Q: One phenylalanine on the target has several binder side chains gathered around it. What are these proteins?

A: The target is a bacterial UPF0175 family protein, possibly a single domain of it, and its partner is a helical minibinder of 94 residues. All structures and binding effects here are computed, not measured, and may be mistaken.

Q: The target sequence is: MIATSDLVVPKEFLASAGMSEDEMRIDLAVHLYATGRLSMGKARELAGLDVISFQKEMKKRNVYHSYDVEEFKKDLETLERIRPKMNDDRSQ

The starting binder is: SSELMDRLVDLLREVQNTDMTPEEILEEGLKIINEYKDEENPLYVREVLIYFGKYLINQRGMDAEKIIEILVKDEELGLDEKDAKSIIEAVFDL

A model of the two together, with the target as the first chain:
Amino acid sequence: MIATSDLVVPKEFLASAGMSEDEMRIDLAVHLYATGRLSMGKARELAGLDVISFQKEMKKRNVYHSYDVEEFKKDLETLERIRPKMNDDRSQ
Amino acid sequence: SSELMDRLVDLLREVQNTDMTPEEILEEGLKIINEYKDEENPLYVREVLIYFGKYLINQRGMDAEKIIEILVKDEELGLDEKDAKSIIEAVFDL
């Protein structure tokens, strides 16, 4: 069942955690993005931030996806296989 | 198979053993991309830029704002700020 009302965090818990409302919202958004529960677009919307500001908040929290050169190569190989160029549609 | 891909992969493998900054890596990558862009499908070139940006942001910790600045400054690419921002947004949608 998908929730039909907003989640409310009572302020006493924010006070105990030493967090502002904005900090809680950003932490939640970054966590949900990092765990694959929200897209970047939805996470930014939840956080109330543009993409540049959201990336800065991710860096502050040391949240990033590993992405090395071998993964880059594999992604480009996949890209070439799925979207063949016109003059290269006979490659096999 | 794309010589552009091979050249970029070679660059990124090589820089692992250097102290090049992410900015320098991007600038070198753009020289390679510009060498091939007129022979490649423009949509493919855009996707290459997106994945290259993904590497710079995630592996090298480059600020997205700095990527936008360098992309727009490259006169040969011909991207305006709106184009560069859309590439960065696409990095995060991957």

How do they meet?

A: That phenylalanine, target Phe72, sits against binder helices 1 and 3. Helix 3 also runs past target Leu79, Tyr67 and His65, while the following loop and helices 4 and 5 cover the target helix bearing Val51, Gln55 and Lys59. Each trial makes substitutions in the parent, the best binder so far, and is compared with it.

Q: Loop residue Gly61 hydrogen-bonds through its backbone to target Lys59. Would G61H be considered an affinity-maturing change?

A: Yes, it is predicted to mature affinity. His61 keeps that bond and adds contact with target Tyr64, probably because its ring reaches surface that glycine cannot. G61H joins the parent.

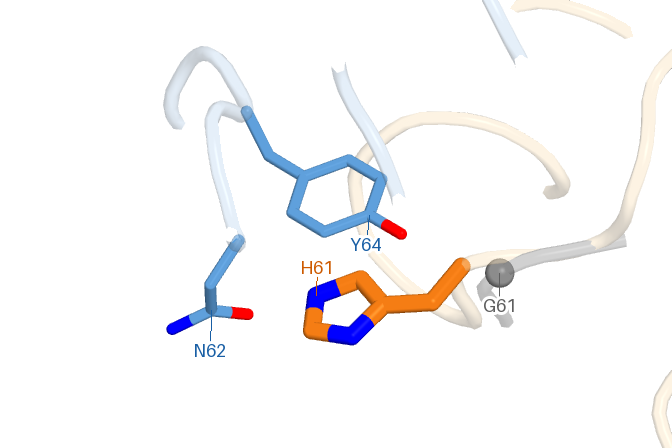
G61H near target Asn62 and Tyr64, with the old side chain gray, the new one orange and target residues blue. In every panel, a dashed line is a polar contact in that particular model; only those that persist from model to model count as bonds in the text.

Q: In helix 3, Glu47 touches target Leu79 and Gln59 touches target Asp68; in helix 5, Glu89 meets target Val51. Does E47A/Q59H/E89L weaken the interaction?

A: No, the predicted interaction is essentially unaffected, so the parent stays. Ala47 and Leu89 keep those partners, and His59 adds a hydrogen bond to the backbone of target Tyr67. Binder Phe52 loses target Phe72, so gains and losses may cancel.

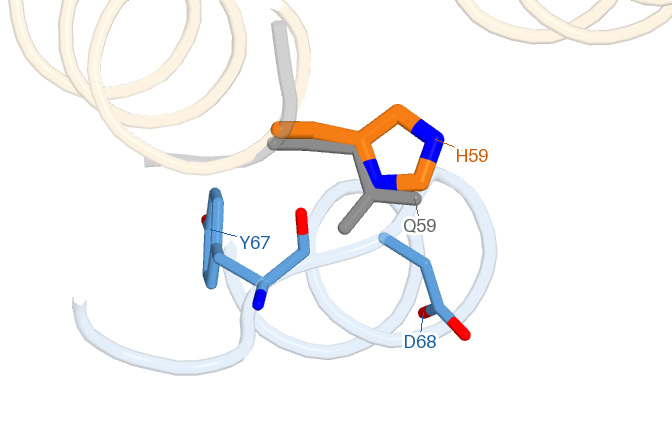
Q59H beside target Tyr67 and Asp68.

Q: Arg13 in helix 1 touches target Val69 and forms a salt bridge with target Glu70. Could R13Y weaken the interaction?

A: Unlikely; predicted binding stays similar, and the parent is retained. Tyr13 touches both residues and hydrogen-bonds to Glu70, which may compensate for the lost charge pair.

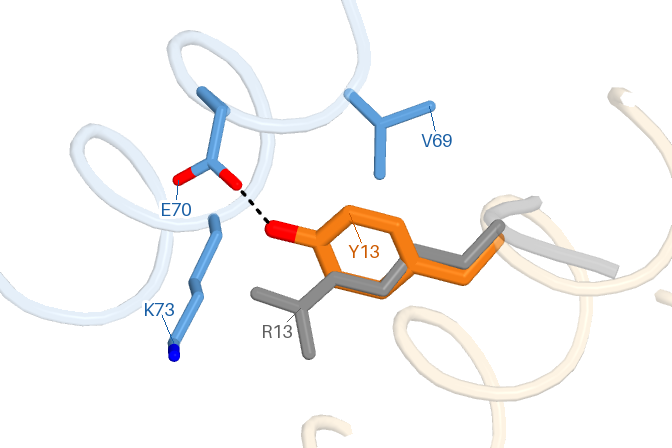
R13Y with target Val69, Glu70 and Lys73.

Q: Loop residue Asp63 makes a salt bridge with target Lys59. Estimate whether D63Q improves, impairs or maintains binding.

A: It likely impairs binding and is dropped. Gln63 still touches the lysine but is neutral, so the missing charge attraction is the probable cause.

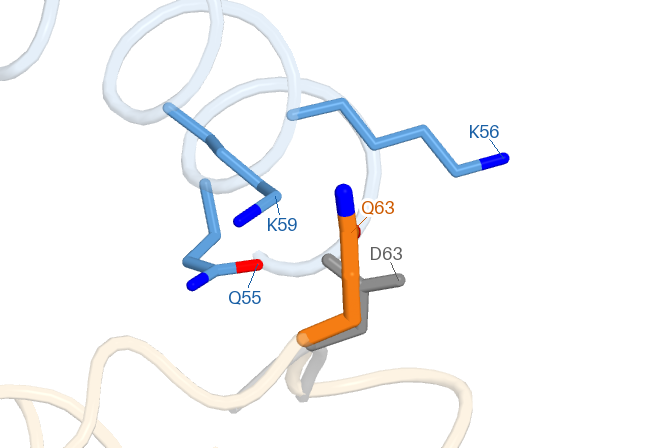
D63Q with target Gln55, Lys56 and Lys59.

Q: Asn41, in the loop before helix 3, hydrogen-bonds to target Asn87. Would N41P mature affinity?

A: No, predicted affinity stays flat and the parent stands. Pro41 gives up the bond and only grazes target Arg83, suggesting that this peripheral bond is worth little.

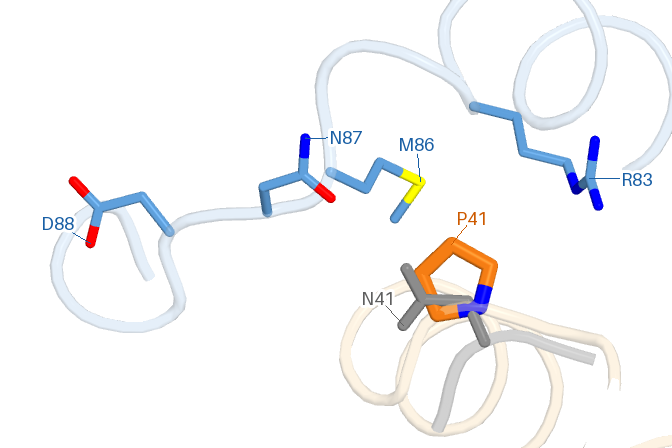
N41P near target Arg83, Met86, Asn87 and Asp88.

Q: Asp63 pairs with target Lys59, Ala64 in helix 4 touches and hydrogen-bonds to target Gln55, and Glu89 meets target Val51. Does D63S/A64Y/E89Y weaken the interaction?

A: Yes, it is predicted to weaken it greatly and is discarded. Ser63 has no stable partner, both tyrosines settle against target Ile52 instead, and binder His61 loses its bond to Lys59. Lost charge and added bulk may both disturb this region, but their effects cannot be separated.

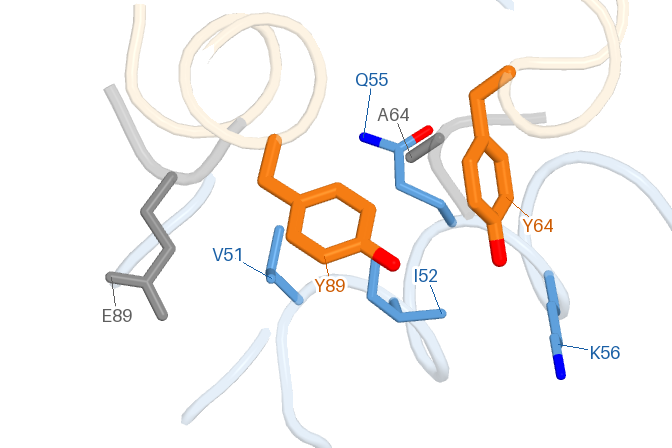
A64Y and E89Y with target Val51, Ile52, Gln55 and Lys56.

Q: Glu47 lies against target Leu79. Could E47N weaken the interaction?

A: Unlikely; the modelled strength is similar, leaving the parent in place. Asn47 keeps the contact, and a leucine presumably has little use for a neighbouring charge.

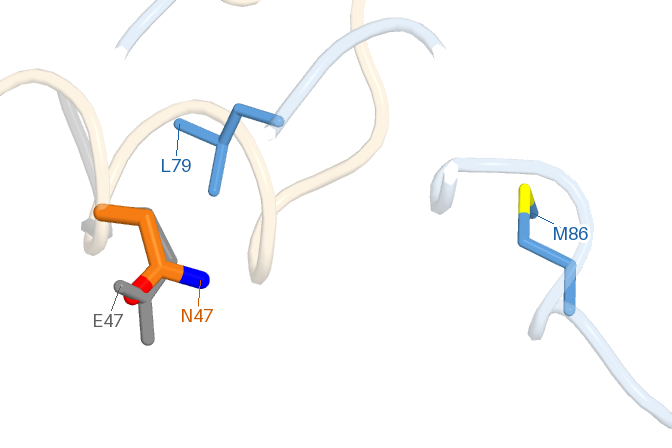
E47N near target Leu79 and Met86.

Q: Asn41 bonds to target Asn87. In helix 3, Tyr51 touches target Phe72, Asp75 and Leu76, and Lys54 touches target Tyr67. What is the estimate for N41P/Y51R/K54R?

A: It likely improves binding, and all three substitutions enter the parent. Arg51 keeps the tyrosine's partners and adds target Leu79, while Arg54 stays on Tyr67. Pro41 meets target Arg83, Met86 and Asn87; binder Leu43 and Tyr44 also gain Met86, and binder Phe92 gains a backbone hydrogen bond to target Tyr33.

Arginine's long chain can lie along hydrophobic residues, and its charge may suit nearby Asp75. Since N41P alone changed little, the gain probably needs one or both arginines, perhaps together with the proline.

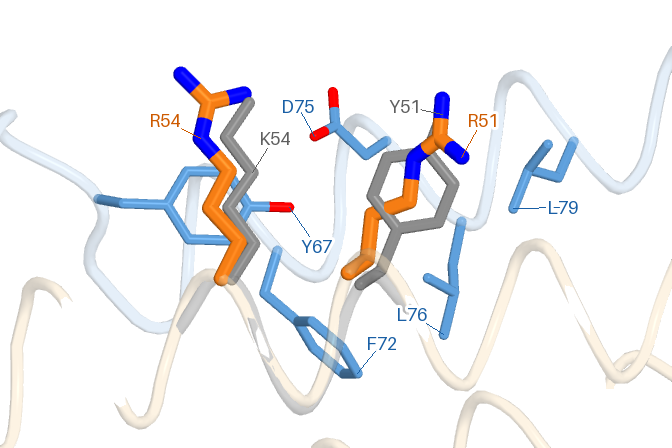
Y51R and K54R with target Tyr67, Phe72, Asp75, Leu76 and Leu79.

Q: Asp63 pairs with target Lys59, and Ile68 in helix 4 touches target Ile52. Phe92 in helix 5 nestles among target Tyr33, Met40, Val51, Gln55 and Met58. Would D63E/I68L/F92N be affinity-maturing?

A: No, predicted affinity erodes sharply, so it is rejected. Glu63 preserves the salt bridge, but Leu68 loses steady contact and Asn92 retains only Met40 and Val51. Putting a small polar group in a largely hydrophobic pocket is a plausible cause, though it is not isolated.

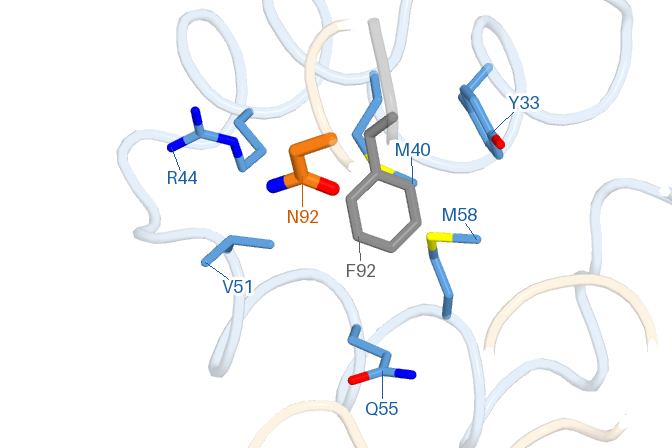
F92N among target Tyr33, Met40, Arg44, Val51, Gln55 and Met58.

Q: Along helix 3, Tyr44 touches target Leu79, Arg83 and Met86 and hydrogen-bonds to target Glu80. Tyr55 rests on target Tyr67 and Asp68, and Gln59 on Asp68. Does Y44F/Y55R/Q59T weaken the interaction?

A: Yes, severely in the prediction, and the parent stays. The variant cannot be placed reliably on the target, so its contacts are unknown. Losing the hydroxyl at 44, the ring at 55 or the reach at 59 could each contribute.

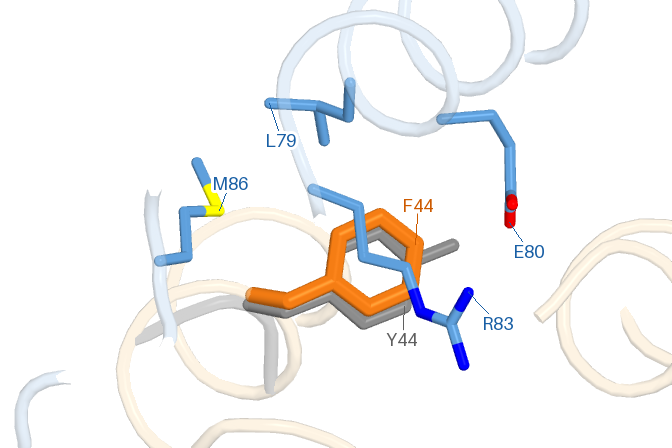
Y44F, with the variant laid onto the parent's pose, near target Leu79, Glu80, Arg83 and Met86.

Q: In this parent too, Arg13 touches target Val69 and pairs with target Glu70. Could R13Y weaken the interaction here?

A: Unlikely; binding should again stay similar, and the substitution is not adopted. Tyr13 touches Val69 and hydrogen-bonds to Glu70 as before, so either side chain seems adequate.

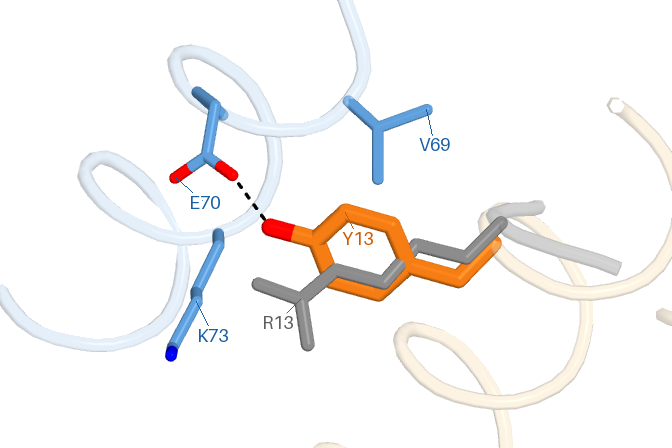
R13Y in the updated parent, with target Val69, Glu70 and Lys73.

Q: Glu39 in helix 2 only brushes target Arg83. Does E39Q improve, impair or maintain binding?

A: It likely maintains it, and the parent is unchanged. Gln39 is equally remote, probably too far away for its neutrality to matter.

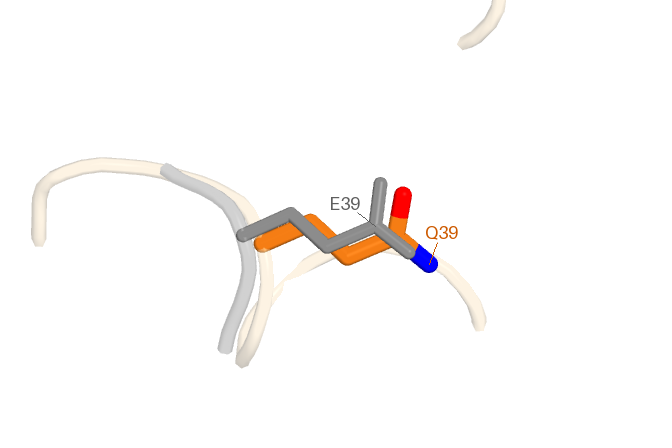
E39Q, with no target residue close enough to be drawn.

Q: In helix 1, Met5 touches target Leu76, Glu77 and Glu80, and Leu12 touches target Val69 and Phe72. Asn58 in helix 3 hydrogen-bonds to the backbone of target His65. Would M5A/L12E/N58V mature affinity?

A: No, computed affinity falls steeply, and it is set aside. Ala5 loses Glu77, Glu12 puts a charge against the same hydrophobic pair, and Val58 trades the hydrogen bond for contact with target Met40 and Tyr67. The misplaced charge and the lost bond are both plausible costs.

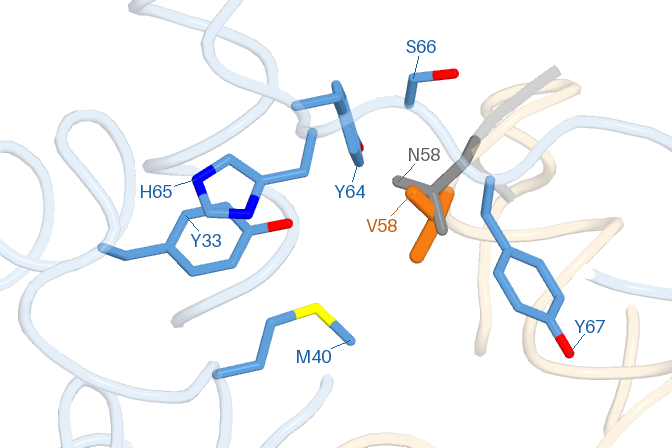
N58V with target Tyr33, Met40, Tyr64, His65, Ser66 and Tyr67.

Q: Leu43, early in helix 3, touches target Met86. Does L43Q weaken the interaction?

A: No, the modelled interaction is much the same, so the parent remains. Gln43 makes no lasting contact, which suggests that this edge of the interface contributes little.

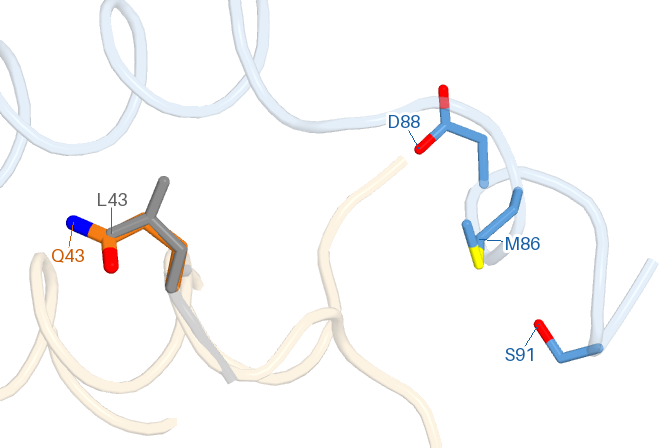
L43Q near target Met86, Asp88 and Ser91.

Q: Glu47 now touches target Leu79 and Met86. Could E47A alone weaken the interaction?

A: Unlikely; it should stay similar, and the parent is kept. Ala47 loses Met86 but still meets Leu79, so a methyl group appears sufficient.

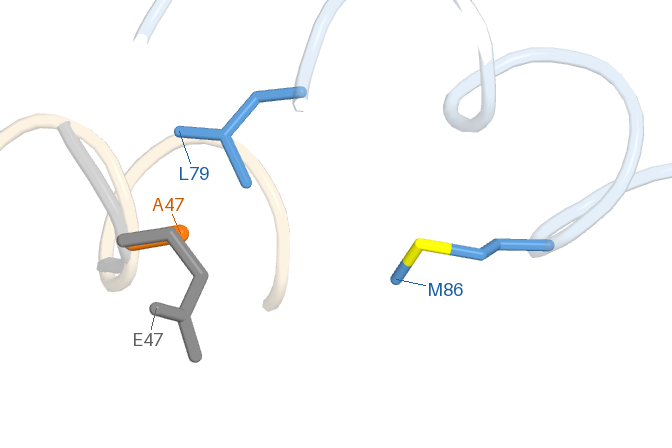
E47A near target Leu79 and Met86.

Q: Met5 lies against target Leu76, Glu77 and Glu80. What is the estimate for M5A alone?

A: It likely maintains binding, with no change of parent. Ala5 keeps only Leu76, so the longer reach seems dispensable. That points to L12E, N58V or the combination for the earlier large loss.

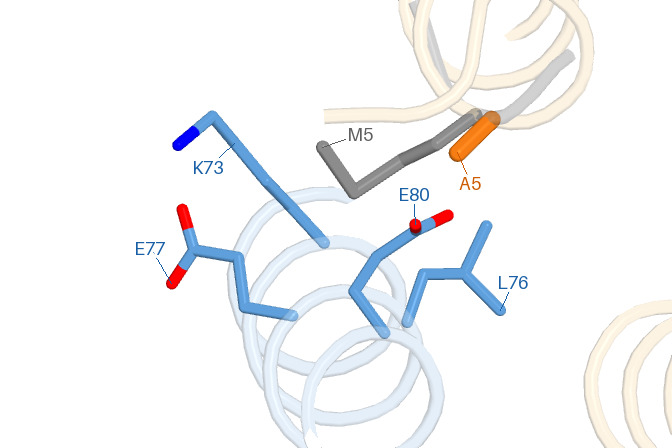
M5A with target Lys73, Leu76, Glu77 and Glu80.

Q: Again Leu43 starts against target Met86. Would L43K be affinity-maturing?

A: No, predicted affinity stays level and Leu43 remains. Lys43 keeps the contact, presumably through its hydrocarbon chain. Together with the glutamine result, this suggests a permissive position.

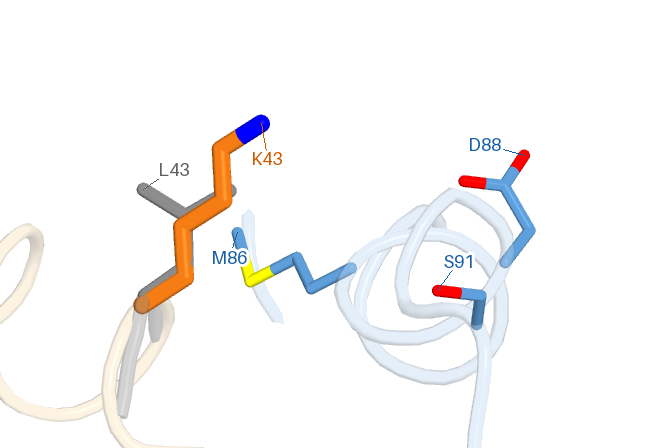
L43K near target Met86, Asp88 and Ser91.

Q: Tyr44 bonds to target Glu80, and Arg51 spans target Phe72, Asp75, Leu76 and Leu79. Ile57, also in helix 3, skims target Gln55 and Tyr64. Does Y44W/R51V/I57Y weaken the interaction?

A: Yes, it is predicted to weaken it and is not kept. Trp44 loses the hydrogen bond along with target Arg83 and Met86, and Val51 of the binder falls short of Leu79. Tyr57 touches target Gln55, Met58 and Tyr64 and bonds to the backbone of target Val63, apparently without offsetting the losses.

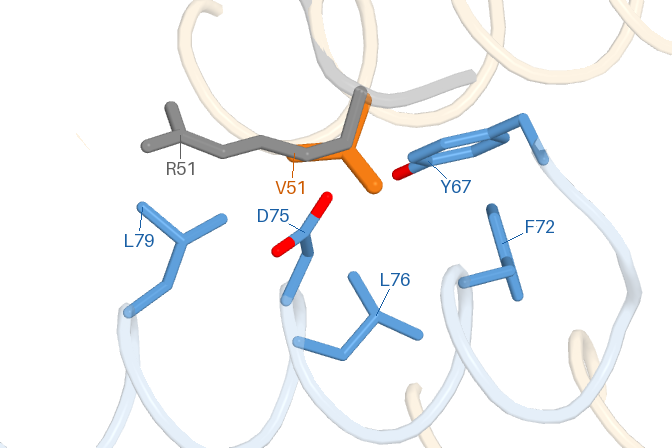
R51V with target Tyr67, Phe72, Asp75, Leu76 and Leu79.

Q: Arg51 and Ile57 have those same partners, and Ala64 sits against target Gln55. Could R51W/I57L/A64G weaken the interaction?

A: Yes, it likely weakens it, so the parent stays. Trp51 gains target Tyr67 but loses Leu79, Leu57 touches Gln55, and Gly64 keeps only its backbone bond to Gln55. Removing the arginine may cost reach and charge, and glycine may loosen helix 4, but no single cause is established.

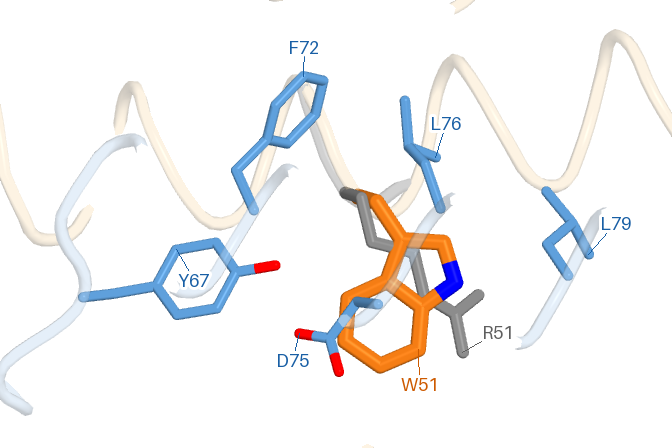
R51W with target Tyr67, Phe72, Asp75, Leu76 and Leu79.

Q: Which design is best overall?

A: The one carrying N41P/Y51R/K54R/G61H, which has a confidently modelled interface and is predicted to bind far better than the start.

Its sequence is: SSELMDRLVDLLREVQNTDMTPEEILEEGLKIINEYKDEEPPLYVREVLIRFGRYLINQRHMDAEKIIEILVKDEELGLDEKDAKSIIEAVFDL

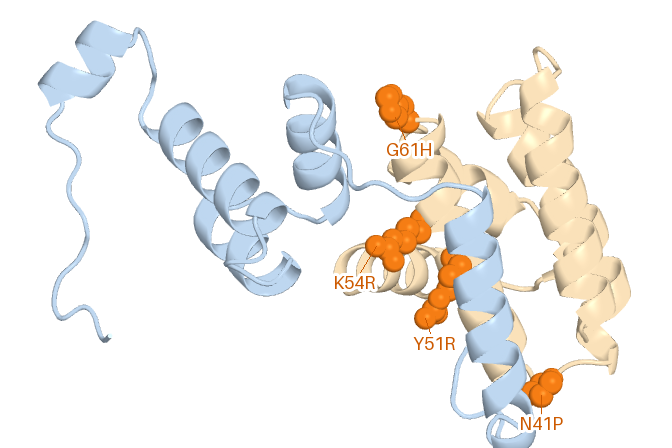
The final complex, with the target pale blue, the binder pale orange and side chains that differ from the start as orange spheres.

Q: What does this target want from a binder?

A: The predictions favor hydrophobic cover for target Phe72, supplied by binder Leu8, Val9, Leu12 and Phe52, and a ring at binder 92 for the pocket around target Met40 and Met58. They favor arginines at binder 51 and 54, tyrosines at 44 and 55, and Asn58 bonded to the target backbone, although these preferences rest on combined substitutions or contacts alone. The clearest single-position evidence supports histidine at binder 61, against target Tyr64, and an acid at 63, facing target Lys59.

Binder positions 5, 13, 39, 43 and 47 tolerate the substitutions tried, without predicted gain. The predictions argue against neutralizing position 63 and, less certainly, against a charge at 12, bulk at 64 or a small polar residue at 92.